Substitutions in a minibinder against a (4Fe-4S)-binding protein

The target was a (4Fe-4S)-binding protein from an Acidimicrobiales bacterium.

Target sequence: MPTRTYATDDLVVEWYAERCVHVARCLNALPEVFDTRKRPWIQPEHASTEAIIDAVEQCPTGALRYRHADGRPPRPVSETTVAFPVHNGPLVLRGRTQVLAQDGTTFTEEDRLALCRCGNSGNQPFCDNAHRRVAFEARPPTPTTAAESPDDRCPPQDEAFG

Starting binder: GLEFEIKQEKDHIILIIRFPNESEIKEHIFYDSGMFLNMILMVKENTDENGISEKDYQKFKKVSFKYYDEFKALQ

All structures were predicted, and every verdict on binding was computed from their interfaces rather than measured.

1. The first candidate carried G34S and F65Y. G34, in the binder's first helix, grazed target V21 and H22, while F65, in its second helix, rested against target R37. The candidate came out ahead in the prediction and became the parent, the design on which further substitutions were made. S34 only brushed V21, but Y65 kept the R37 contact and added a hydrogen bond to the target's T36 backbone, one possible source of the gain.

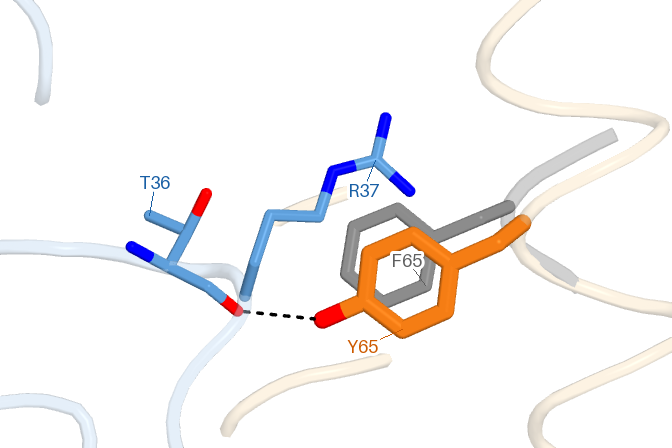
F65Y beside target T36 and R37, with the old side chain gray, the new one orange and target residues blue. Throughout, dashed lines are the polar contacts of just the one model drawn; the discussion ignores those that don't recur across predictions.

2. Y31D and E45K came next. Loop residue Y31 lay against target R133, and E45, in the first helix, contacted target R4 and P40 and hydrogen-bonded to Y6 and the W41 backbone. By the model, this candidate was far less likely to bind, and it was dropped. No reliable pose emerged. Lysine cannot accept hydrogen bonds as glutamate does and would bring positive charge near R4, though Y31D may also have contributed.

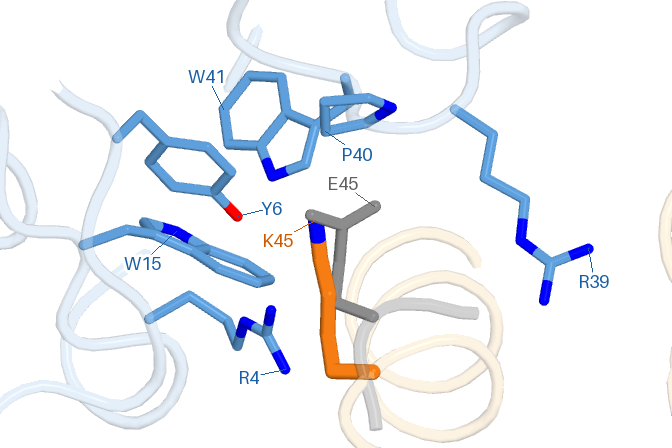
E45K laid onto the parent's pose, with target R4, Y6, W15, R39, P40 and W41.

3. E45D alone shortened the acidic side chain that reached target Y6 and W41. It came out ahead in the prediction and was kept. D45 no longer packed against W41 but preserved the hydrogen bonds, while binder S34 settled against target V21 and H22 and binder N46 bonded to target R4. The shorter acid may have let the helix sit closer.

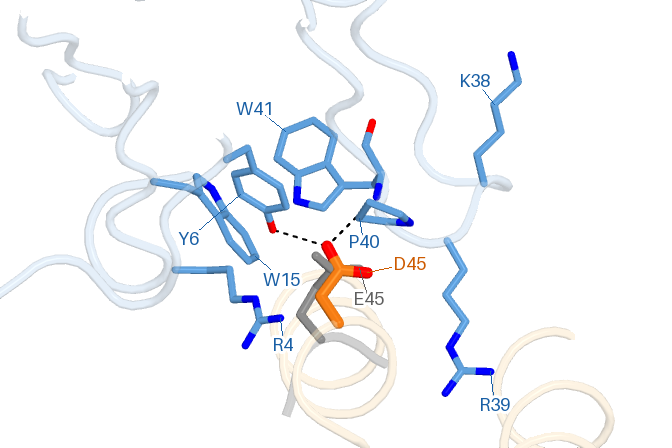
E45D among target R4, Y6, W15, K38, R39, P40 and W41.

4. M35L and K44Y both changed the first helix. M35 touched target V21, and K44 lay along target R39 and hydrogen-bonded to the T36 and K38 backbone. The candidate fell far behind in the prediction and was discarded. L35 only skimmed target C20 and D128, and Y44 made slight contact with K38 and R39. Branched or bulky side chains perhaps fitted these sites less well than long, flexible ones.

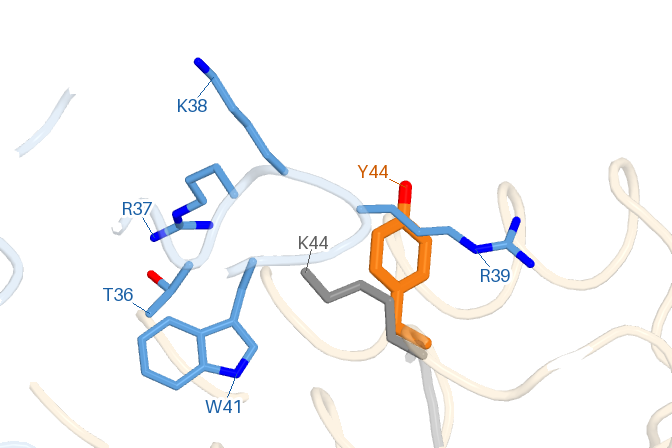
K44Y near target T36, R37, K38, R39 and W41.

5. This candidate combined D32F, L41K, Y65F and D69E. D32 hydrogen-bonded to target N129, and L41, in the first helix, nestled among target W15, T36 and W41. Y65 contacted target T36 and R37, and D69 formed a salt bridge with R37. The model rated it far less likely to bind, so the parent stayed. It could not be placed with confidence. A charge in the largely hydrophobic site of L41 was a plausible cause, but the substitutions were not separated.

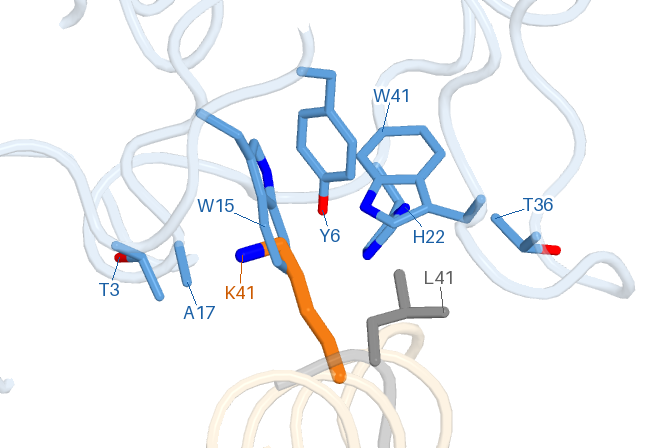
L41K laid onto the parent's pose, with target T3, Y6, W15, A17, H22, T36 and W41.

6. M42I was paired with the reversion Y65F. M42, in the first helix, covered target T3, W15 and A17, while Y65 bonded to the target's T36 backbone. The pair came out ahead in the prediction and was carried forward. I42 retained T3 and W15 and gained a backbone hydrogen bond to target R4, so a compact hydrophobic residue may have suited this strand surface. F65 still rested on target R37, suggesting that the tyrosine hydroxyl was dispensable.

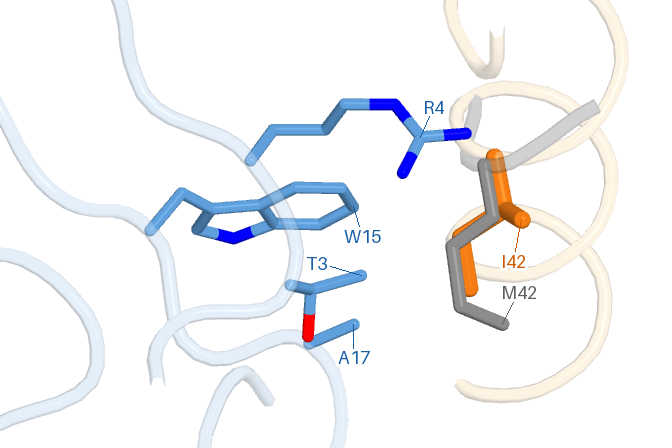
M42I against target T3, R4, W15 and A17.

7. P20G, M35K and K61Y were introduced together. Binder P20 had no lasting target contact, M35 touched target V21 and D128, and K61, in the second helix, bonded to the target's R37 backbone. The candidate was more likely to bind, by the model, and became the parent. G20 stayed clear of the target, K35 formed a salt bridge with D128, and Y61 lay against target R39. Either the charge pair or the ring against arginine could have helped.

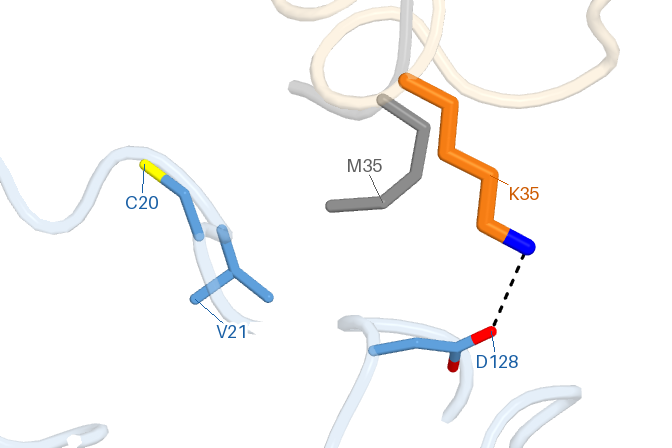
M35K beside target C20, V21 and D128.

8. L41I, I42R and D45W altered the middle of the first helix. L41 and I42 shared target W15, and D45 hydrogen-bonded to target Y6 and W41. The prediction put this candidate far behind, and it was set aside. No dependable pose was found. Arginine in a hydrophobic site and tryptophan in place of a small acid were both plausible causes.

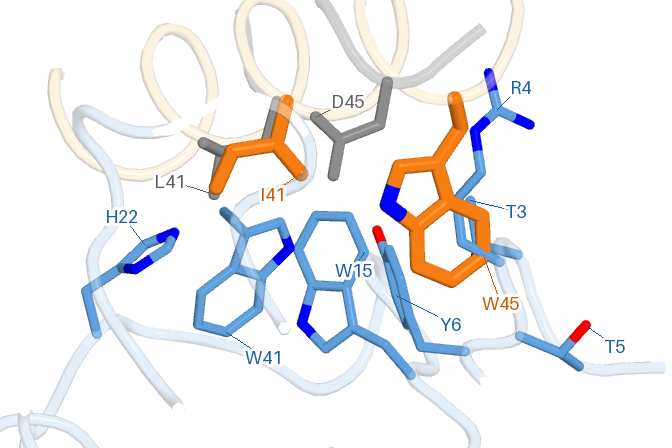
D45W and L41I laid onto the parent's pose, with target T3, R4, T5, Y6, W15, H22 and W41.

9. D11N changed a loop residue with no stable target contact, and K35Q replaced the lysine paired with target D128. The candidate came out about level in the prediction, and the parent was retained. N11 remained off the interface, while Q35 hydrogen-bonded to the D128 backbone. A neutral polar contact apparently served as well as the salt bridge.

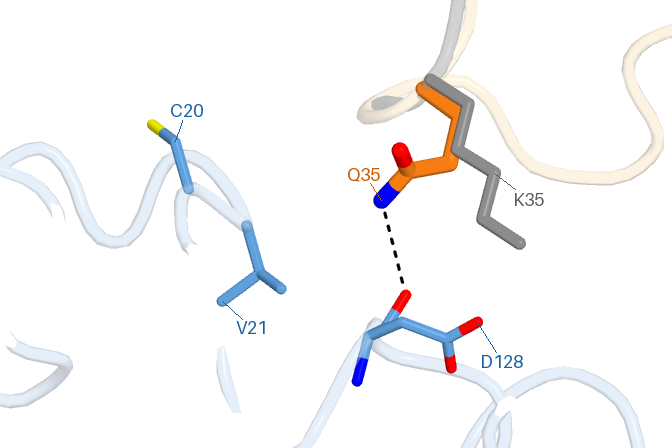
K35Q beside target C20, V21 and D128.

10. L37F enlarged a first-helix residue that leaned on target H22. By the model, binding became far less likely, and the substitution was not kept. F37 touched both H22 and target T36, but binder Y61 lost its packing on target R39, as did binder F65 on T36 and R37. The larger ring probably displaced the second helix from this target loop.

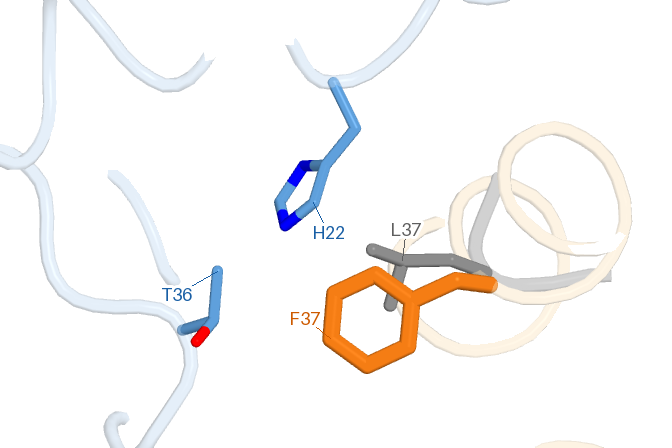
L37F next to target H22 and T36.

11. The next candidate carried I29R, K35Q, K44M and T47S. Neither strand residue I29 nor first-helix T47 held a steady contact. K35 paired with target D128, and K44 bonded to the backbone of target T36, K38 and R39. It came out ahead in the prediction and replaced the parent. R29 stayed off the interface, Q35 bonded to the D128 backbone, M44 lay along R39, and S47 hydrogen-bonded to that arginine. Since K35Q had earlier appeared neutral, the gain may have come from removing a positive charge beside R39 and giving it a polar partner.

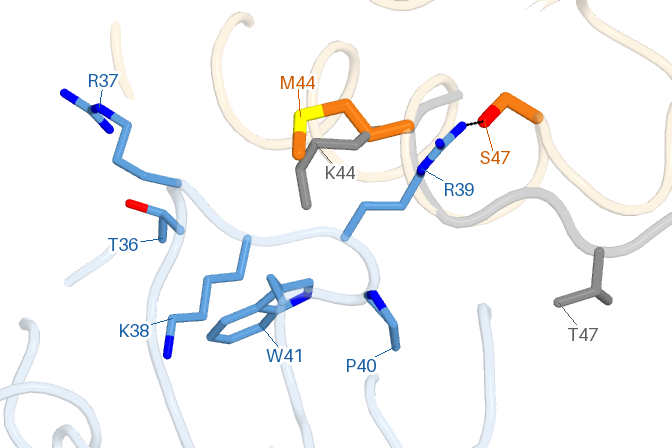
K44M and T47S with target T36, R37, K38, R39, P40 and W41.

12. Y31D, D32N, N38I and F65Q were made together. Y31 grazed target R133, D32 bonded to target N129, and F65 rested on target R37. N38, in the first helix, hydrogen-bonded to target H22 and the backbone of A17 and C20. The candidate trailed far behind in the prediction and was dropped. D31 and N32 made only faint contact, Q65 left R37, and I38 filled the asparagine's site without its hydrogen bonds. Leaving those target groups unpaired was a likely cost, though not an isolated one.

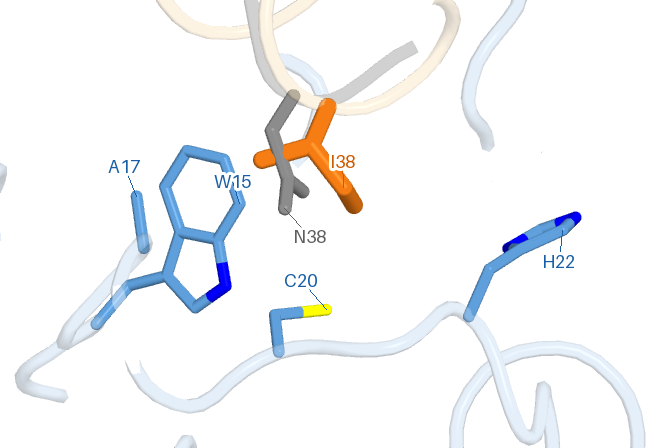
N38I among target W15, A17, C20 and H22.

13. D48L replaced a first-helix acid paired with target R39, and F65A removed the ring resting on target R37. The model found the candidate about as likely to bind as the parent, which stayed. L48 lay against R39 and target P40, while A65 made no steady contact. Either the old contacts mattered little or the new packing offset their loss.

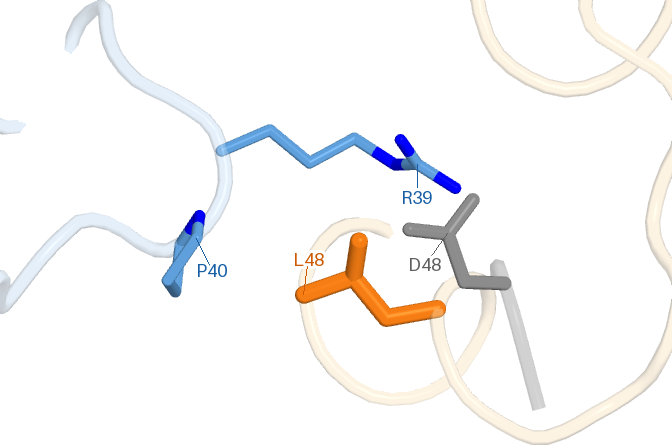
D48L beside target R39 and P40.

14. Y31N, L41V and F65N followed. Y31 brushed target R133, L41 sat among target W15, T36 and W41, and F65 touched target R37. This candidate was much less likely to bind, by the model, and was not carried forward. N31 lay against R133 and V41 kept the leucine's partners, but N65 and binder Y61 both lost R37. Valine may have underfilled its site, although the contacts did not single out a cause.

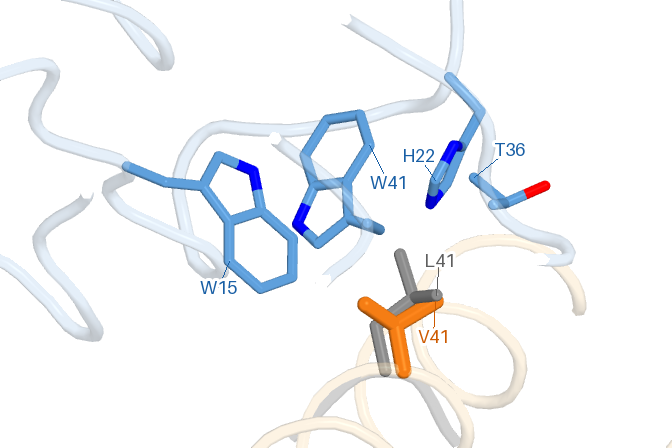
L41V among target W15, H22, T36 and W41.

15. L41M changed the leucine facing target W15 and W41, and Y61I replaced the tyrosine that packed against target R37 and bonded to its backbone. The pair came out far behind in the prediction, leaving the parent in place. The model gave no trustworthy pose. Methionine may have fitted poorly, and isoleucine offered no side-chain hydrogen bond to R37.

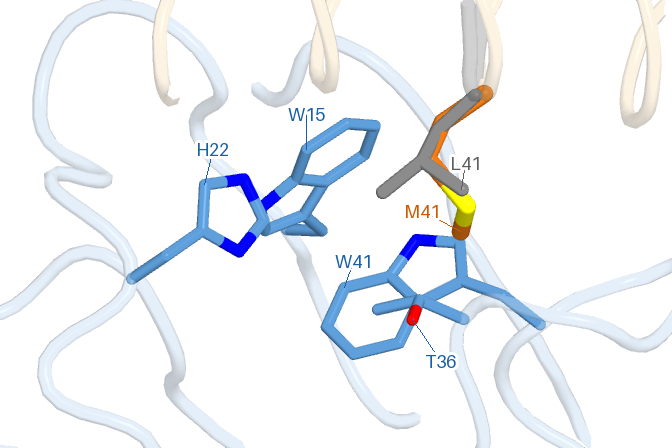
L41M laid onto the parent's pose, with target W15, H22, T36 and W41.

16. E49I replaced a loop glutamate that formed a salt bridge with target R4. The candidate came out behind in the prediction and was not kept. I49 found no steady partner, and binder N46 also lost its hydrogen bond to R4. The acid probably helped anchor this end of the first helix.

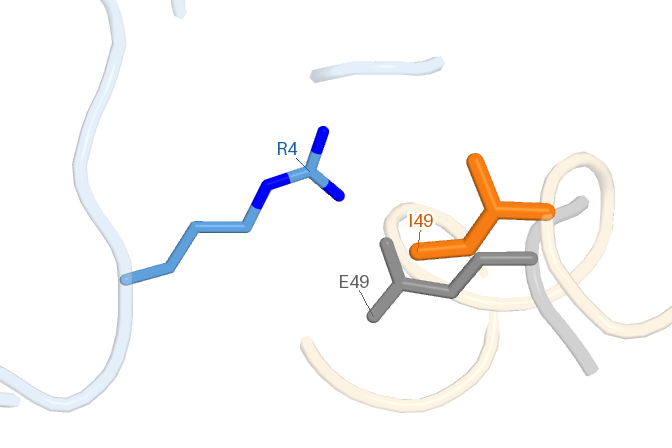
E49I near target R4.

17. M44L and E49M changed the methionine lying along target R39 and the glutamate paired with target R4. The model judged binding far less likely, and the parent stood. L44 hardly reached R39, and M49 had no stable contact. The drop exceeded that for E49I, suggesting that weaker packing at position 44 added to the loss of the salt bridge.

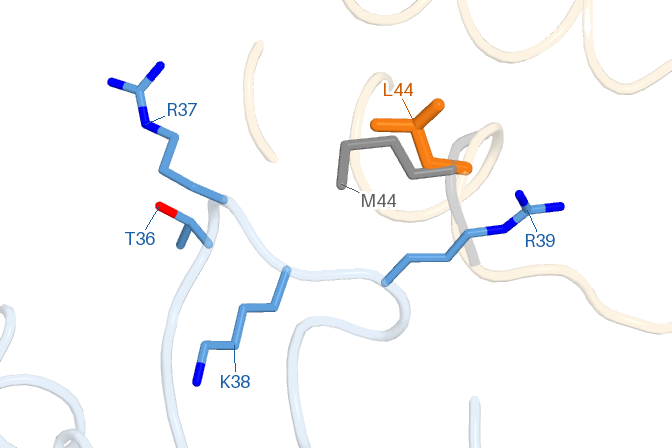
M44L near target T36, R37, K38 and R39.

Candidate 11 was the best design overall. It came out far ahead of the start in the prediction, with a confidently modelled interface, and carried P20G, I29R, G34S, M35Q, M42I, K44M, E45D, T47S and K61Y.

Final binder: GLEFEIKQEKDHIILIIRFGNESEIKEHRFYDSSQFLNMILIVMDNSDENGISEKDYQKFYKVSFKYYDEFKALQ

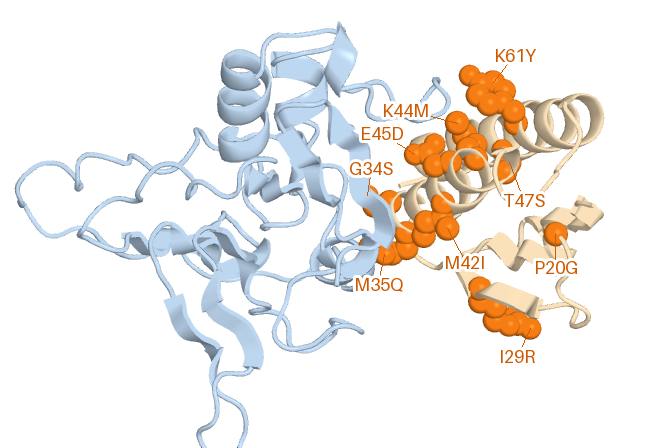
The final complex, with the target pale blue, the binder pale orange and side chains that differ from the start as orange spheres.

The predictions favored an interface carried by the binder's first helix: leucine at 37 against target H22, asparagine at 38 bonding to H22 and the nearby backbone, leucine at 41 among target W15, T36 and W41, and isoleucine at 42 on target T3 and W15. Aspartate at 45 was preferred to glutamate beside target Y6, and either lysine or glutamine served at 35 beside target D128. Around the target's arginines, the model favored glutamate at 49 for R4, methionine at 44 with serine at 47 for R39, and tyrosine at 61 for R37. Binder positions 48 and 65 tolerated a joint change to leucine and alanine.

The clearest things to avoid, by the model, were an aromatic ring at 37 and a hydrophobic residue in place of the acid at 49. Every candidate that replaced binder Y31, D32, N38 or L41, or put lysine or tryptophan at 45, or tyrosine or leucine at 44, also fell far behind in the prediction. Those substitutions always came with others, so their individual costs remained uncertain.